# Side-chain requirements of an antibody Fv directed at a DUF2493 protein

The target, a DUF2493 domain-containing protein from Pseudomonadota, poses a problem of mixed chemistry. The site combines helical surfaces bearing small, aliphatic and charged residues with a loop and a strand that offer backbone hydrogen bonds. A binder has to cover the nonpolar patches while satisfying the polar groups between them. All structures and binding effects described here are computed, not measured.

Target sequence: MTIIVCGGRHFSNYSYLHGFLNCLNIIRPITRIRHGNASGADTYADEWARNLGIPREPCPAHWVRYGKAAGPIRNGDMLSMGDVDLVVAFPGGRGTADMVEQAKAAGVGVILA

Starting Fv: VH: QVQLVQSGAEVKKPGSSVKVSCKASGGSLRYYPVSWVRQAPGQGLEWMGWIFVISRRTNYAQKFQGRVIITADESSNTAYMELNSLKSEDTAVYYCAKTPNPDTSAGFIYSGNRPLIWGQGTMVTVSS VL: DIVLTQTPLSLPVSLGDQASISCRSSQSLLGSDGYNNLHWYLQKPGQSPKLLIYKASNRESGVPDRFSGSGSGTDFTLKISRVEAEDLGVYFCSQLDKNFRLTFGAGTKLELK

Co-folded model of the target and the binder:
Amino acid sequence: MTIIVCGGRHFSNYSYLHGFLNCLNIIRPITRIRHGNASGADTYADEWARNLGIPREPCPAHWVRYGKAAGPIRNGDMLSMGDVDLVVAFPGGRGTADMVEQAKAAGVGVILA
Amino acid sequence: QVQLVQSGAEVKKPGSSVKVSCKASGGSLRYYPVSWVRQAPGQGLEWMGWIFVISRRTNYAQKFQGRVIITADESSNTAYMELNSLKSEDTAVYYCAKTPNPDTSAGFIYSGNRPLIWGQGTMVTVSS
Amino acid sequence: DIVLTQTPLSLPVSLGDQASISCRSSQSLLGSDGYNNLHWYLQKPGQSPKLLIYKASNRESGVPDRFSGSGSGTDFTLKISRVEAEDLGVYFCSQLDKNFRLTFGAGTKLELK
Repeated sequence: MTIIVCGGRHFSNYSYLHGFLNCLNIIRPITRIRHGNASGADTYADEWARNLGIPREPCPAHWVRYGKAAGPIRNGDMLSMGDVDLVVAFPGGRGTADMVEQAKAAGVGVILA
Repeated sequence: QVQLVQSGAEVKKPGSSVKVSCKASGGSLRYYPVSWVRQAPGQGLEWMGWIFVISRRTNYAQKFQGRVIITADESSNTAYMELNSLKSEDTAVYYCAKTPNPDTSAGFIYSGNRPLIWGQGTMVTVSS
Repeated sequence: DIVLTQTPLSLPVSLGDQASISCRSSQSLLGSDGYNNLHWYLQKPGQSPKLLIYKASNRESGVPDRFSGSGSGTDFTLKISRVEAEDLGVYFCSQLDKNFRLTFGAGTKLELK
């Protein structure tokens, strides 16, 4: 399955994230990850996928073009790009909450990790 | 729950354009994809396209590609569908649709792929 | 693209009859969350479609218990145990794919003999 990973920019529990994704991958094989290319959870998920040879789709926000709206717009783009089975949300702030709310509105399943 | 209220019926000549509005009340469209679907008299439902309001990203059914423009205005909480180069075959009821507001369920798993709620429809008649 | 095939296209009944409508999908509608992503709508003359059954078997709030949905994967059934006059109209099955595209069955007209 294809998943979107999100979480805090200061999320620091690397071992927990890798352990959670390892367990999820056993239950339902992960064939691609998408993330916001931010620090913290996004970076750890990217490293996890790279270590396993799983395709990665980093989706950076366009801060210069959109300013403060760049994060929410990028989150919408990650969903509207399609072919997403699940959003996995690690602990985070407003950006993570925004990603979760957009996923629910789009009808994409969410796990709060 | 959110309600979707569409603009009134329109009578158009062949070759002209129509723009139908879809205003949401009881909730913001900001986070939602909005779909447009039409139904010709006595016919089935035909998906035209969608917009993700927050990013303004669109996707159109191949049949309507090049003739349909779907837009949204977040500040007025309104989505729009414009169909150009109208033909008599475009006579139909046009609907907007979106997912319902999420339940406020507590828990760490939220199930996806939800059904739609629909606007009341807008009759567009194309005749000479 | 996913194709939904409804049978029958016309279903003449007497009030009080049982009615059964089939929807067959060209691809499995079983999602990664274990739910079947097929929905049933009723459209009465001059009205927009109204949701009856979501995720194959779940009745929407306010829908009478004489309506039931069943099936999994590619084969789905809507049943009405005792048809009432308010049940007359056209029944559609519908699904939303991973790219948020909608497809609909051709419809089944439930009408009096």

Numbering is sequential along each chain rather than by an antibody scheme. Each mutant is built from and compared with the running best, initially the starting Fv.

## 1. Heavy-chain P33E/W50H/F52N/T99S

With heavy-chain P33E/W50H/F52N/T99S, computed binding goes down sharply. In the starting Fv, these positions span the heavy-chain CDRs: Pro33 meets target Ala106, Trp50 meets target Ser80, Phe52 covers target Leu79, Ser80 and Ala106, and Thr99 hydrogen-bonds to the target Ala105 backbone. The mutant cannot be placed reliably. Polar replacements plausibly suit this largely nonpolar patch poorly.

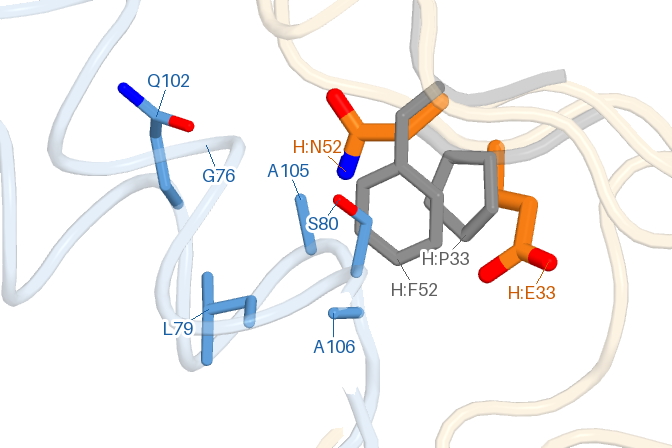
Heavy-chain F52N and P33E are overlaid on the earlier pose near target Leu79, Ser80 and Ala106, with old side chains gray, new ones orange and target residues blue. Throughout, dashed lines are the polar contacts of just the one model drawn; the text follows the consensus of the predictions, so the two can differ.

## 2. Heavy-chain F52W/S55G/Y110L, light-chain F100L

Heavy-chain F52W/S55G/Y110L with light-chain F100L ranks far worse. Besides altering CDR-H2 beside target Ser80, it removes two aromatic rings: heavy-chain Tyr110 (CDR-H3), which lies against target Lys104 and Val110, and light-chain Phe100 (CDR-L3), against target Leu79, Ala106 and Val108. Leucine may cover these surfaces less well, but no dependable pose emerges to test this.

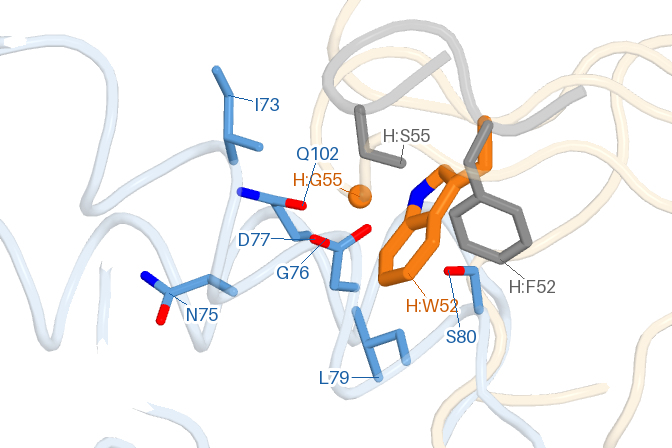
Heavy-chain F52W and S55G are overlaid on the earlier pose near target Gly76, Asp77, Leu79 and Ser80.

## 3. Heavy-chain S55L/G107Y/N113S, light-chain S32W

Predicted affinity decreases greatly for heavy-chain S55L/G107Y/N113S with light-chain S32W, and the Fv docks differently. Heavy-chain Leu55 leaves the target Ser80 region for target Leu24 and Ile27, Tyr107 meets target Ile111 and Leu112, and Ser113 lacks the former backbone bond to target Gly107. Light-chain Trp32 (CDR-L1) trades target Arg28 for Tyr16, Gly19 and Phe20. The added hydrophobic groups appear to favor another, poorer arrangement.

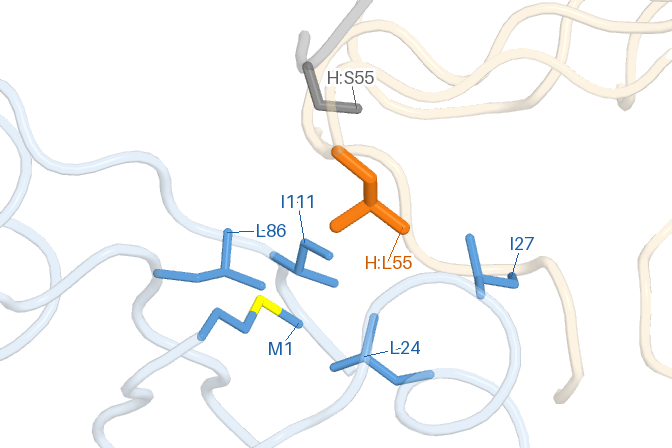
Heavy-chain S55L is shown near target Leu24 and Ile27, with the previous binder superposed on the mutant's pose.

## 4. Heavy-chain I54L/P102M, light-chain D33T/F100E

Heavy-chain I54L/P102M plus light-chain D33T/F100E is predicted to weaken binding severely. Originally, heavy-chain Ile54 contacts target Pro72 and Gln102, heavy-chain Pro102 contacts target Lys104, and light-chain Asp33 grazes target Arg28. The mutant's placement is uncertain. One likely liability is light-chain Glu100, which would put a charge against nonpolar target Leu79 and Val108.

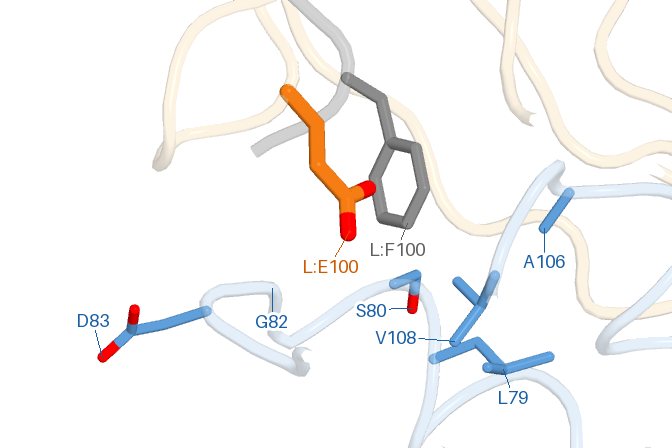
Light-chain F100E is overlaid on the earlier pose near target Leu79, Ala106 and Val108.

## 5. Heavy-chain F108H/N113Y

The predicted effect of heavy-chain F108H/N113Y is positive, and this mutant becomes the running best. Both CDR-H3 positions keep their backbone hydrogen bonds, 108 with target Leu112 and 113 with target Gly107. His108 also rests against target Leu112 and gains a hydrogen bond to its backbone, which a phenyl ring cannot form. This may contribute, although the mutations are not separated.

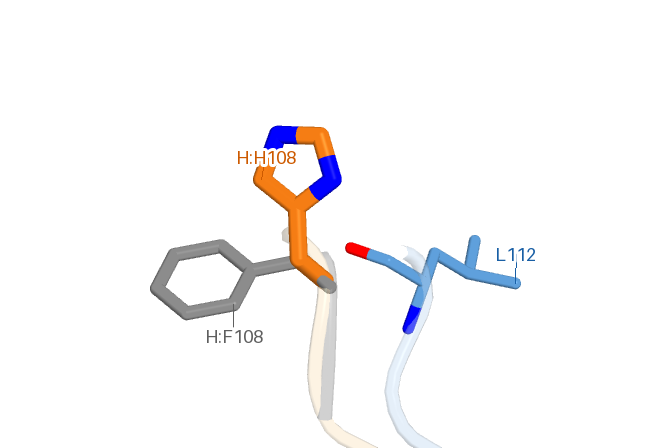
Heavy-chain F108H is shown beside target Leu112.

## 6. Heavy-chain F52W/H108F/S111P, light-chain L96K

Computed binding goes up with heavy-chain F52W/H108F/S111P and light-chain L96K, which are carried forward. Heavy-chain Trp52 covers the same target Leu79, Ser80 and Ala106 with a larger ring. Nearby, heavy-chain Ile54 reaches target Ile73, while Ser55 contacts target Asp77 and hydrogen-bonds to target Ser80. Heavy-chain Pro111, which may stiffen CDR-H3, only brushes target Gly109, as light-chain Lys96 does target Ala106.

The gain comes despite losing the extra His108 interactions, the heavy-chain Tyr110 bond to the target Lys104 backbone, and the packing of heavy-chain Pro33 and light-chain Phe100 against target Ala106. A closer CDR-H2 fit is one possible explanation.

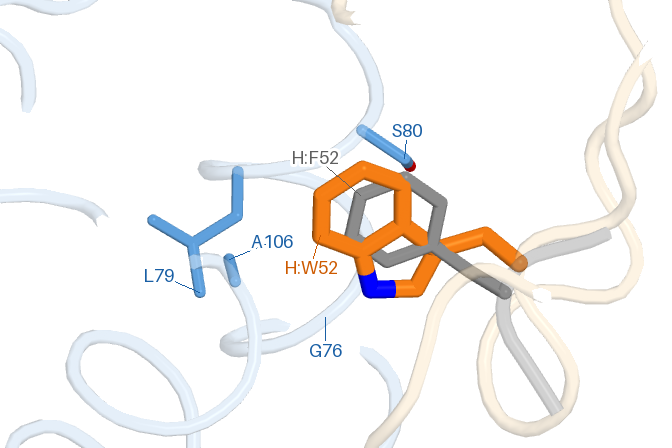
Heavy-chain F52W is shown with target Gly76, Leu79, Ser80 and Ala106.

## 7. Heavy-chain W52Y/R57K, light-chain N99L/F100Y

Heavy-chain W52Y/R57K combined with light-chain N99L/F100Y ranks worse. Heavy-chain Tyr52 loses target Ala106, and Lys57 lacks the arginine's hydrogen bond to target Ser80 and its contact with target Met81. Light-chain Leu99 gains packing with target Gly82, and Tyr100 reaches target Ala106 and bonds to the target Leu79 backbone. These CDR-L3 additions bring no net benefit.

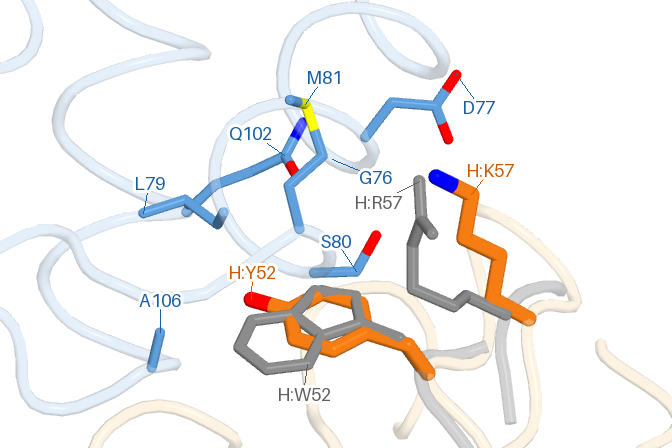
Heavy-chain W52Y and R57K are shown with target Leu79, Ser80, Met81 and Ala106.

## 8. Heavy-chain R30F/S55L

For heavy-chain R30F/S55L, predicted affinity decreases steeply. Phe30 (CDR-H1) makes no consistent contact where arginine grazed target Pro72. Leu55 gives up target Asp77 and Ser80 and, in an altered pose, lies against target Met1, Leu24 and Ile27. The resemblance to mutant 3 suggests that leucine fits the polar site poorly and favors this hydrophobic patch.

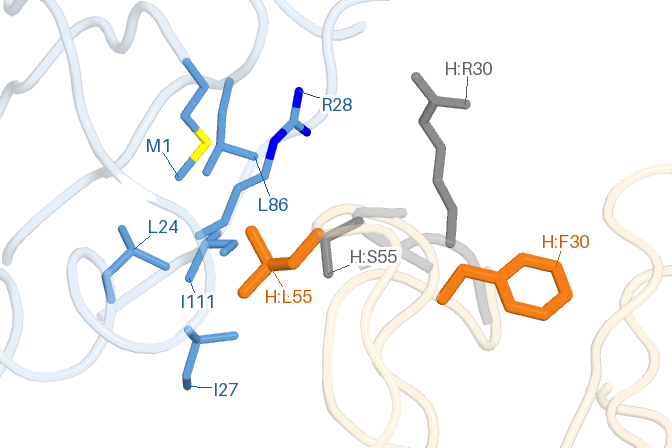
Heavy-chain S55L and R30F are shown with target Met1, Leu24 and Ile27, the previous binder superposed on the mutant's pose.

## 9. Heavy-chain I109D/R114Q

Heavy-chain I109D/R114Q leaves computed binding essentially unchanged, so the running best stands. Position 109 remains marginal to target Val110 and Ile111, and Gln114 skims target Gly107 where arginine also skimmed target Lys104. These CDR-H3 side chains probably engage the target too little for their charge to matter.

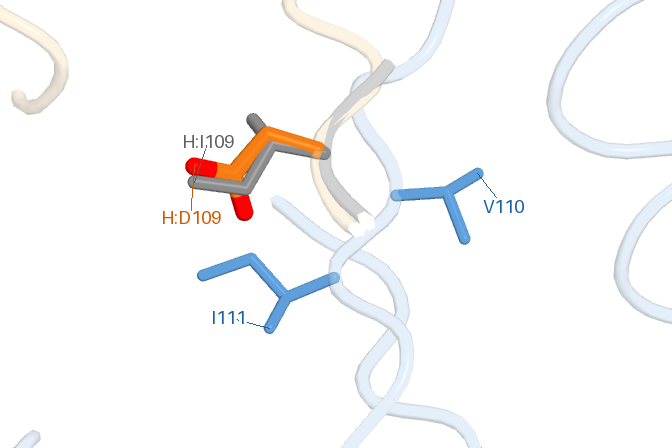
Heavy-chain I109D is shown beside target Val110 and Ile111.

## 10. Heavy-chain R57S/G107T

The predicted effect of heavy-chain R57S/G107T is neutral, and neither mutation is kept. Ser57 loses the arginine's hold on target Ser80 and Met81, and Ser55 loses its interactions with target Asp77 and Ser80. Thr107 stays peripheral to target Leu112. New packing of heavy-chain Tyr31, Pro33 and Trp52 against target Asp98, Ala106 and Gly76, respectively, may compensate.

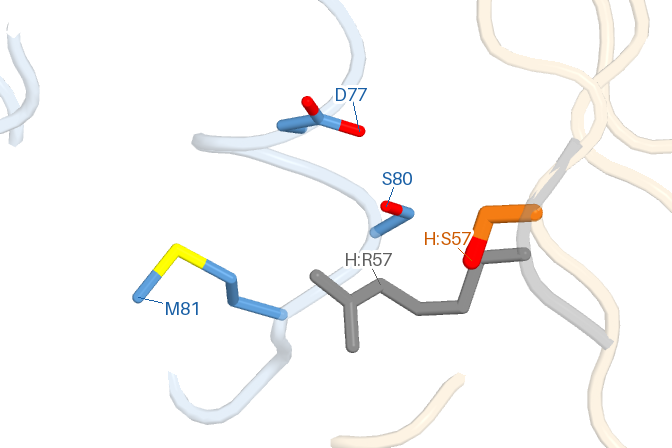
Heavy-chain R57S is shown with target Asp77, Ser80 and Met81.

## 11. Heavy-chain R30L/Y31N

Computed binding goes down markedly with heavy-chain R30L/Y31N in CDR-H1. Tyr31 had hydrogen-bonded to target Asp98 while lying along target Glu101 and Gln102; the shorter Asn31 retains only Gln102. Leu30 loses a faint contact with target Pro72. Loss of the tyrosine's reach is the likelier cause, although Arg30 is also replaced in the poorly ranked mutant 8.

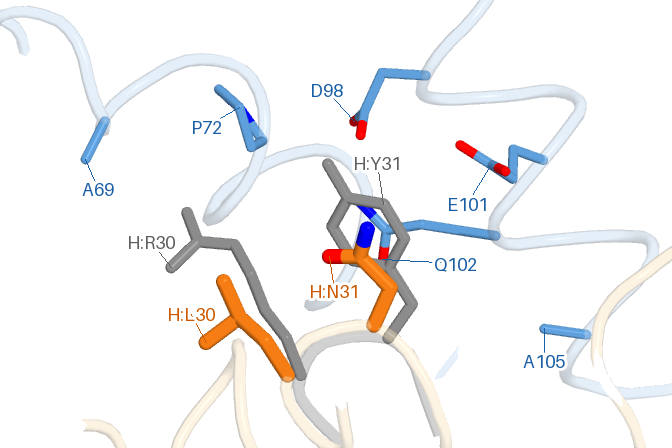
Heavy-chain Y31N and R30L are shown with target Pro72, Asp98, Glu101 and Gln102.

## 12. Heavy-chain P33L/R57Q

Heavy-chain P33L/R57Q ranks far below the running best. Leu33 loses proline's light contact with target Ala105 and Ala106, Gln57 only brushes target Asp77 and Ser80, and Ser55 shifts its hydrogen bond from target Ser80 to Asp77. Because mutant 10 tolerates similar losses at position 57, suspicion falls on Leu33, which may disturb CDR-H1.

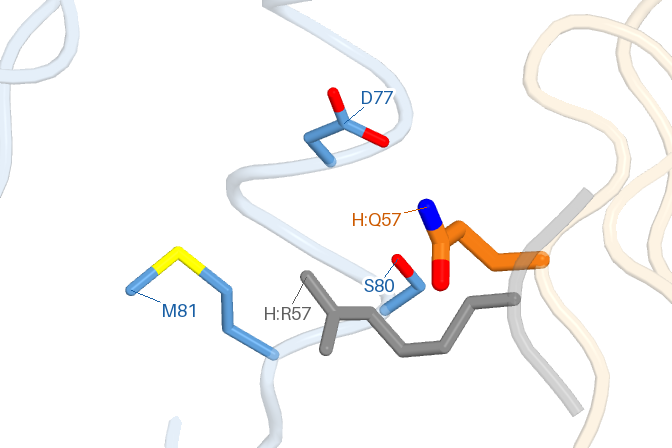
Heavy-chain R57Q is shown with target Asp77, Ser80 and Met81.

## 13. Heavy-chain S55K/R57T/T99V/I109V

The predicted effect of heavy-chain S55K/R57T/T99V/I109V is strongly negative, and no pose is well defined. Val99 lacks the hydroxyl with which threonine bonds to the target Ala105 backbone, and Lys55 may be too long for the space beside target Asp77 and Ser80. Positions 57 and 109 tolerate other substitutions, making them less likely causes.

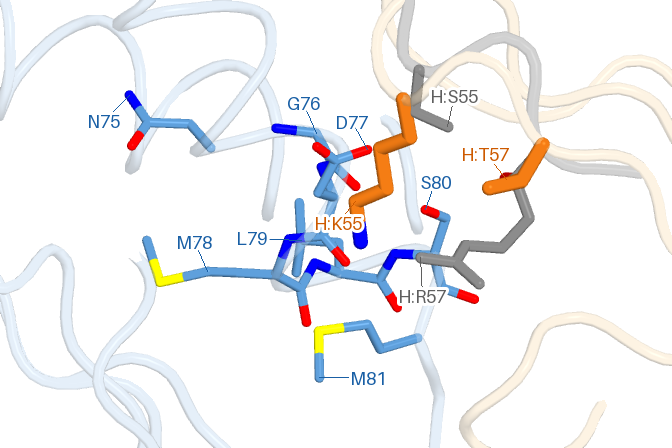
Heavy-chain S55K and R57T are overlaid on the earlier pose near target Asp77, Ser80 and Met81.

## 14. Heavy-chain I54N/F108I/Y113W, light-chain S32Q

Predicted affinity decreases with heavy-chain I54N/F108I/Y113W and light-chain S32Q. Heavy-chain Asn54 exchanges packing against target Pro72, Ile73 and Gln102 for a bond to the Pro72 backbone, and Trp113 loses the backbone bond to target Gly107. Heavy-chain Ile108 adds contact with target Leu112, and light-chain Gln32 with target Met1 and Asp85. The losses apparently outweigh these peripheral gains.

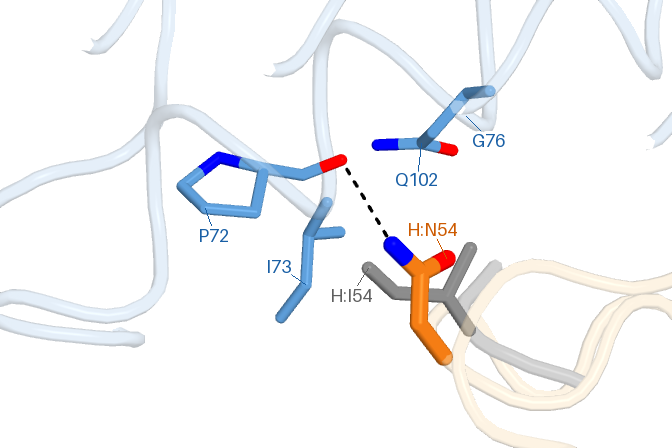
Heavy-chain I54N is shown with target Pro72, Ile73, Gly76 and Gln102.

## 15. Heavy-chain Y32W/W52Y/I109M/G112T

Heavy-chain Y32W/W52Y/I109M/G112T is predicted to weaken binding greatly. Trp32 still meets target Ala105, but Tyr52 trades target Leu79 and Ala106 for Gly76. In CDR-H3, Met109 takes over the backbone bond to target Val110 from Tyr110, and Phe108 loses its bond to target Leu112. The strand pairing seems to slip, perhaps because Thr112 restricts a backbone that glycine left flexible.

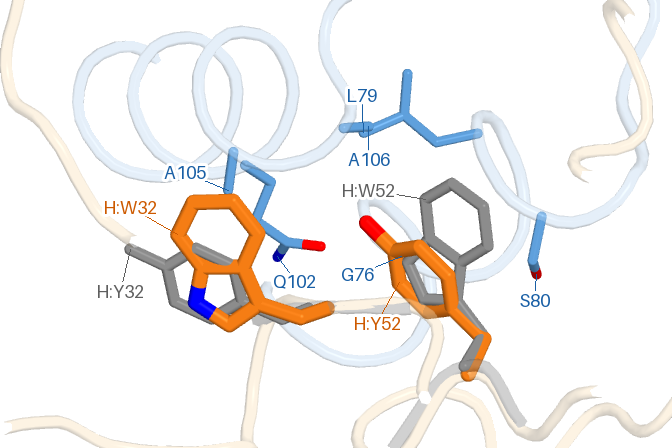
Heavy-chain W52Y and Y32W are shown with target Gly76, Leu79, Ser80, Ala105 and Ala106.

## 16. Heavy-chain Y32H/W52F/F108K/Y113N

Heavy-chain Y32H/W52F/F108K/Y113N ranks about level with the running best and is not adopted. His32 adds a bond to the target Ala105 backbone, and Phe52 covers target Leu79, Ser80 and Ala106. Lys108 and Asn113 preserve the backbone bonds to target Leu112 and Gly107. Neither Trp52 nor Tyr113 therefore appears indispensable, though the other mutations could be compensating.

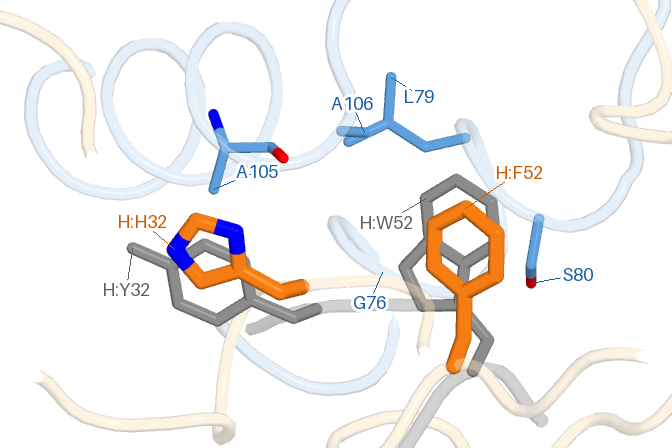
Heavy-chain W52F and Y32H are shown with target Leu79, Ser80, Ala105 and Ala106.

## The best design and what the predictions favor

The best design is mutant 6, carrying heavy-chain F52W/S111P/N113Y and light-chain L96K. It ranks far better than the starting Fv and has a confidently predicted interface, although no mutation is tested alone.

Final Fv: VH: QVQLVQSGAEVKKPGSSVKVSCKASGGSLRYYPVSWVRQAPGQGLEWMGWIWVISRRTNYAQKFQGRVIITADESSNTAYMELNSLKSEDTAVYYCAKTPNPDTSAGFIYPGYRPLIWGQGTMVTVSS VL: DIVLTQTPLSLPVSLGDQASISCRSSQSLLGSDGYNNLHWYLQKPGQSPKLLIYKASNRESGVPDRFSGSGSGTDFTLKISRVEAEDLGVYFCSQKDKNFRLTFGAGTKLELK

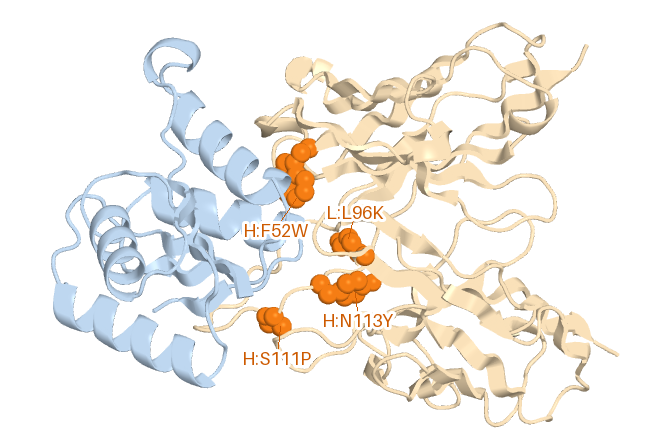
The final complex is shown with the target pale blue, the binder pale orange and side chains differing from the start as orange spheres.

On the target helices, the predictions favor tryptophan or phenylalanine at heavy-chain 52, over target Leu79, Ser80 and Ala106, and isoleucine at 54, against target Pro72 and Ile73. They also favor retaining heavy-chain Tyr31 for target Asp98, Thr99 for the target Ala105 backbone, Pro33, and a small polar serine at 55.

Along the target's loop and strand, backbone pairing appears central: heavy-chain 108, 110 and 113 bond to target Leu112, Val110 and Gly107. Side chains can vary at 108 and 113, whereas Tyr110 also supplies packing. Light-chain Phe100 provides a nonpolar face for target Val108, Lys98 forms a salt bridge with target Asp85, and Ser32 hydrogen-bonds to target Arg28.

The predictions argue against combinations that place tyrosine at heavy-chain 52, long or hydrophobic residues at 55, or polar groups in place of the nonpolar contacts, and against changes that shift the CDR-H3 backbone pairing.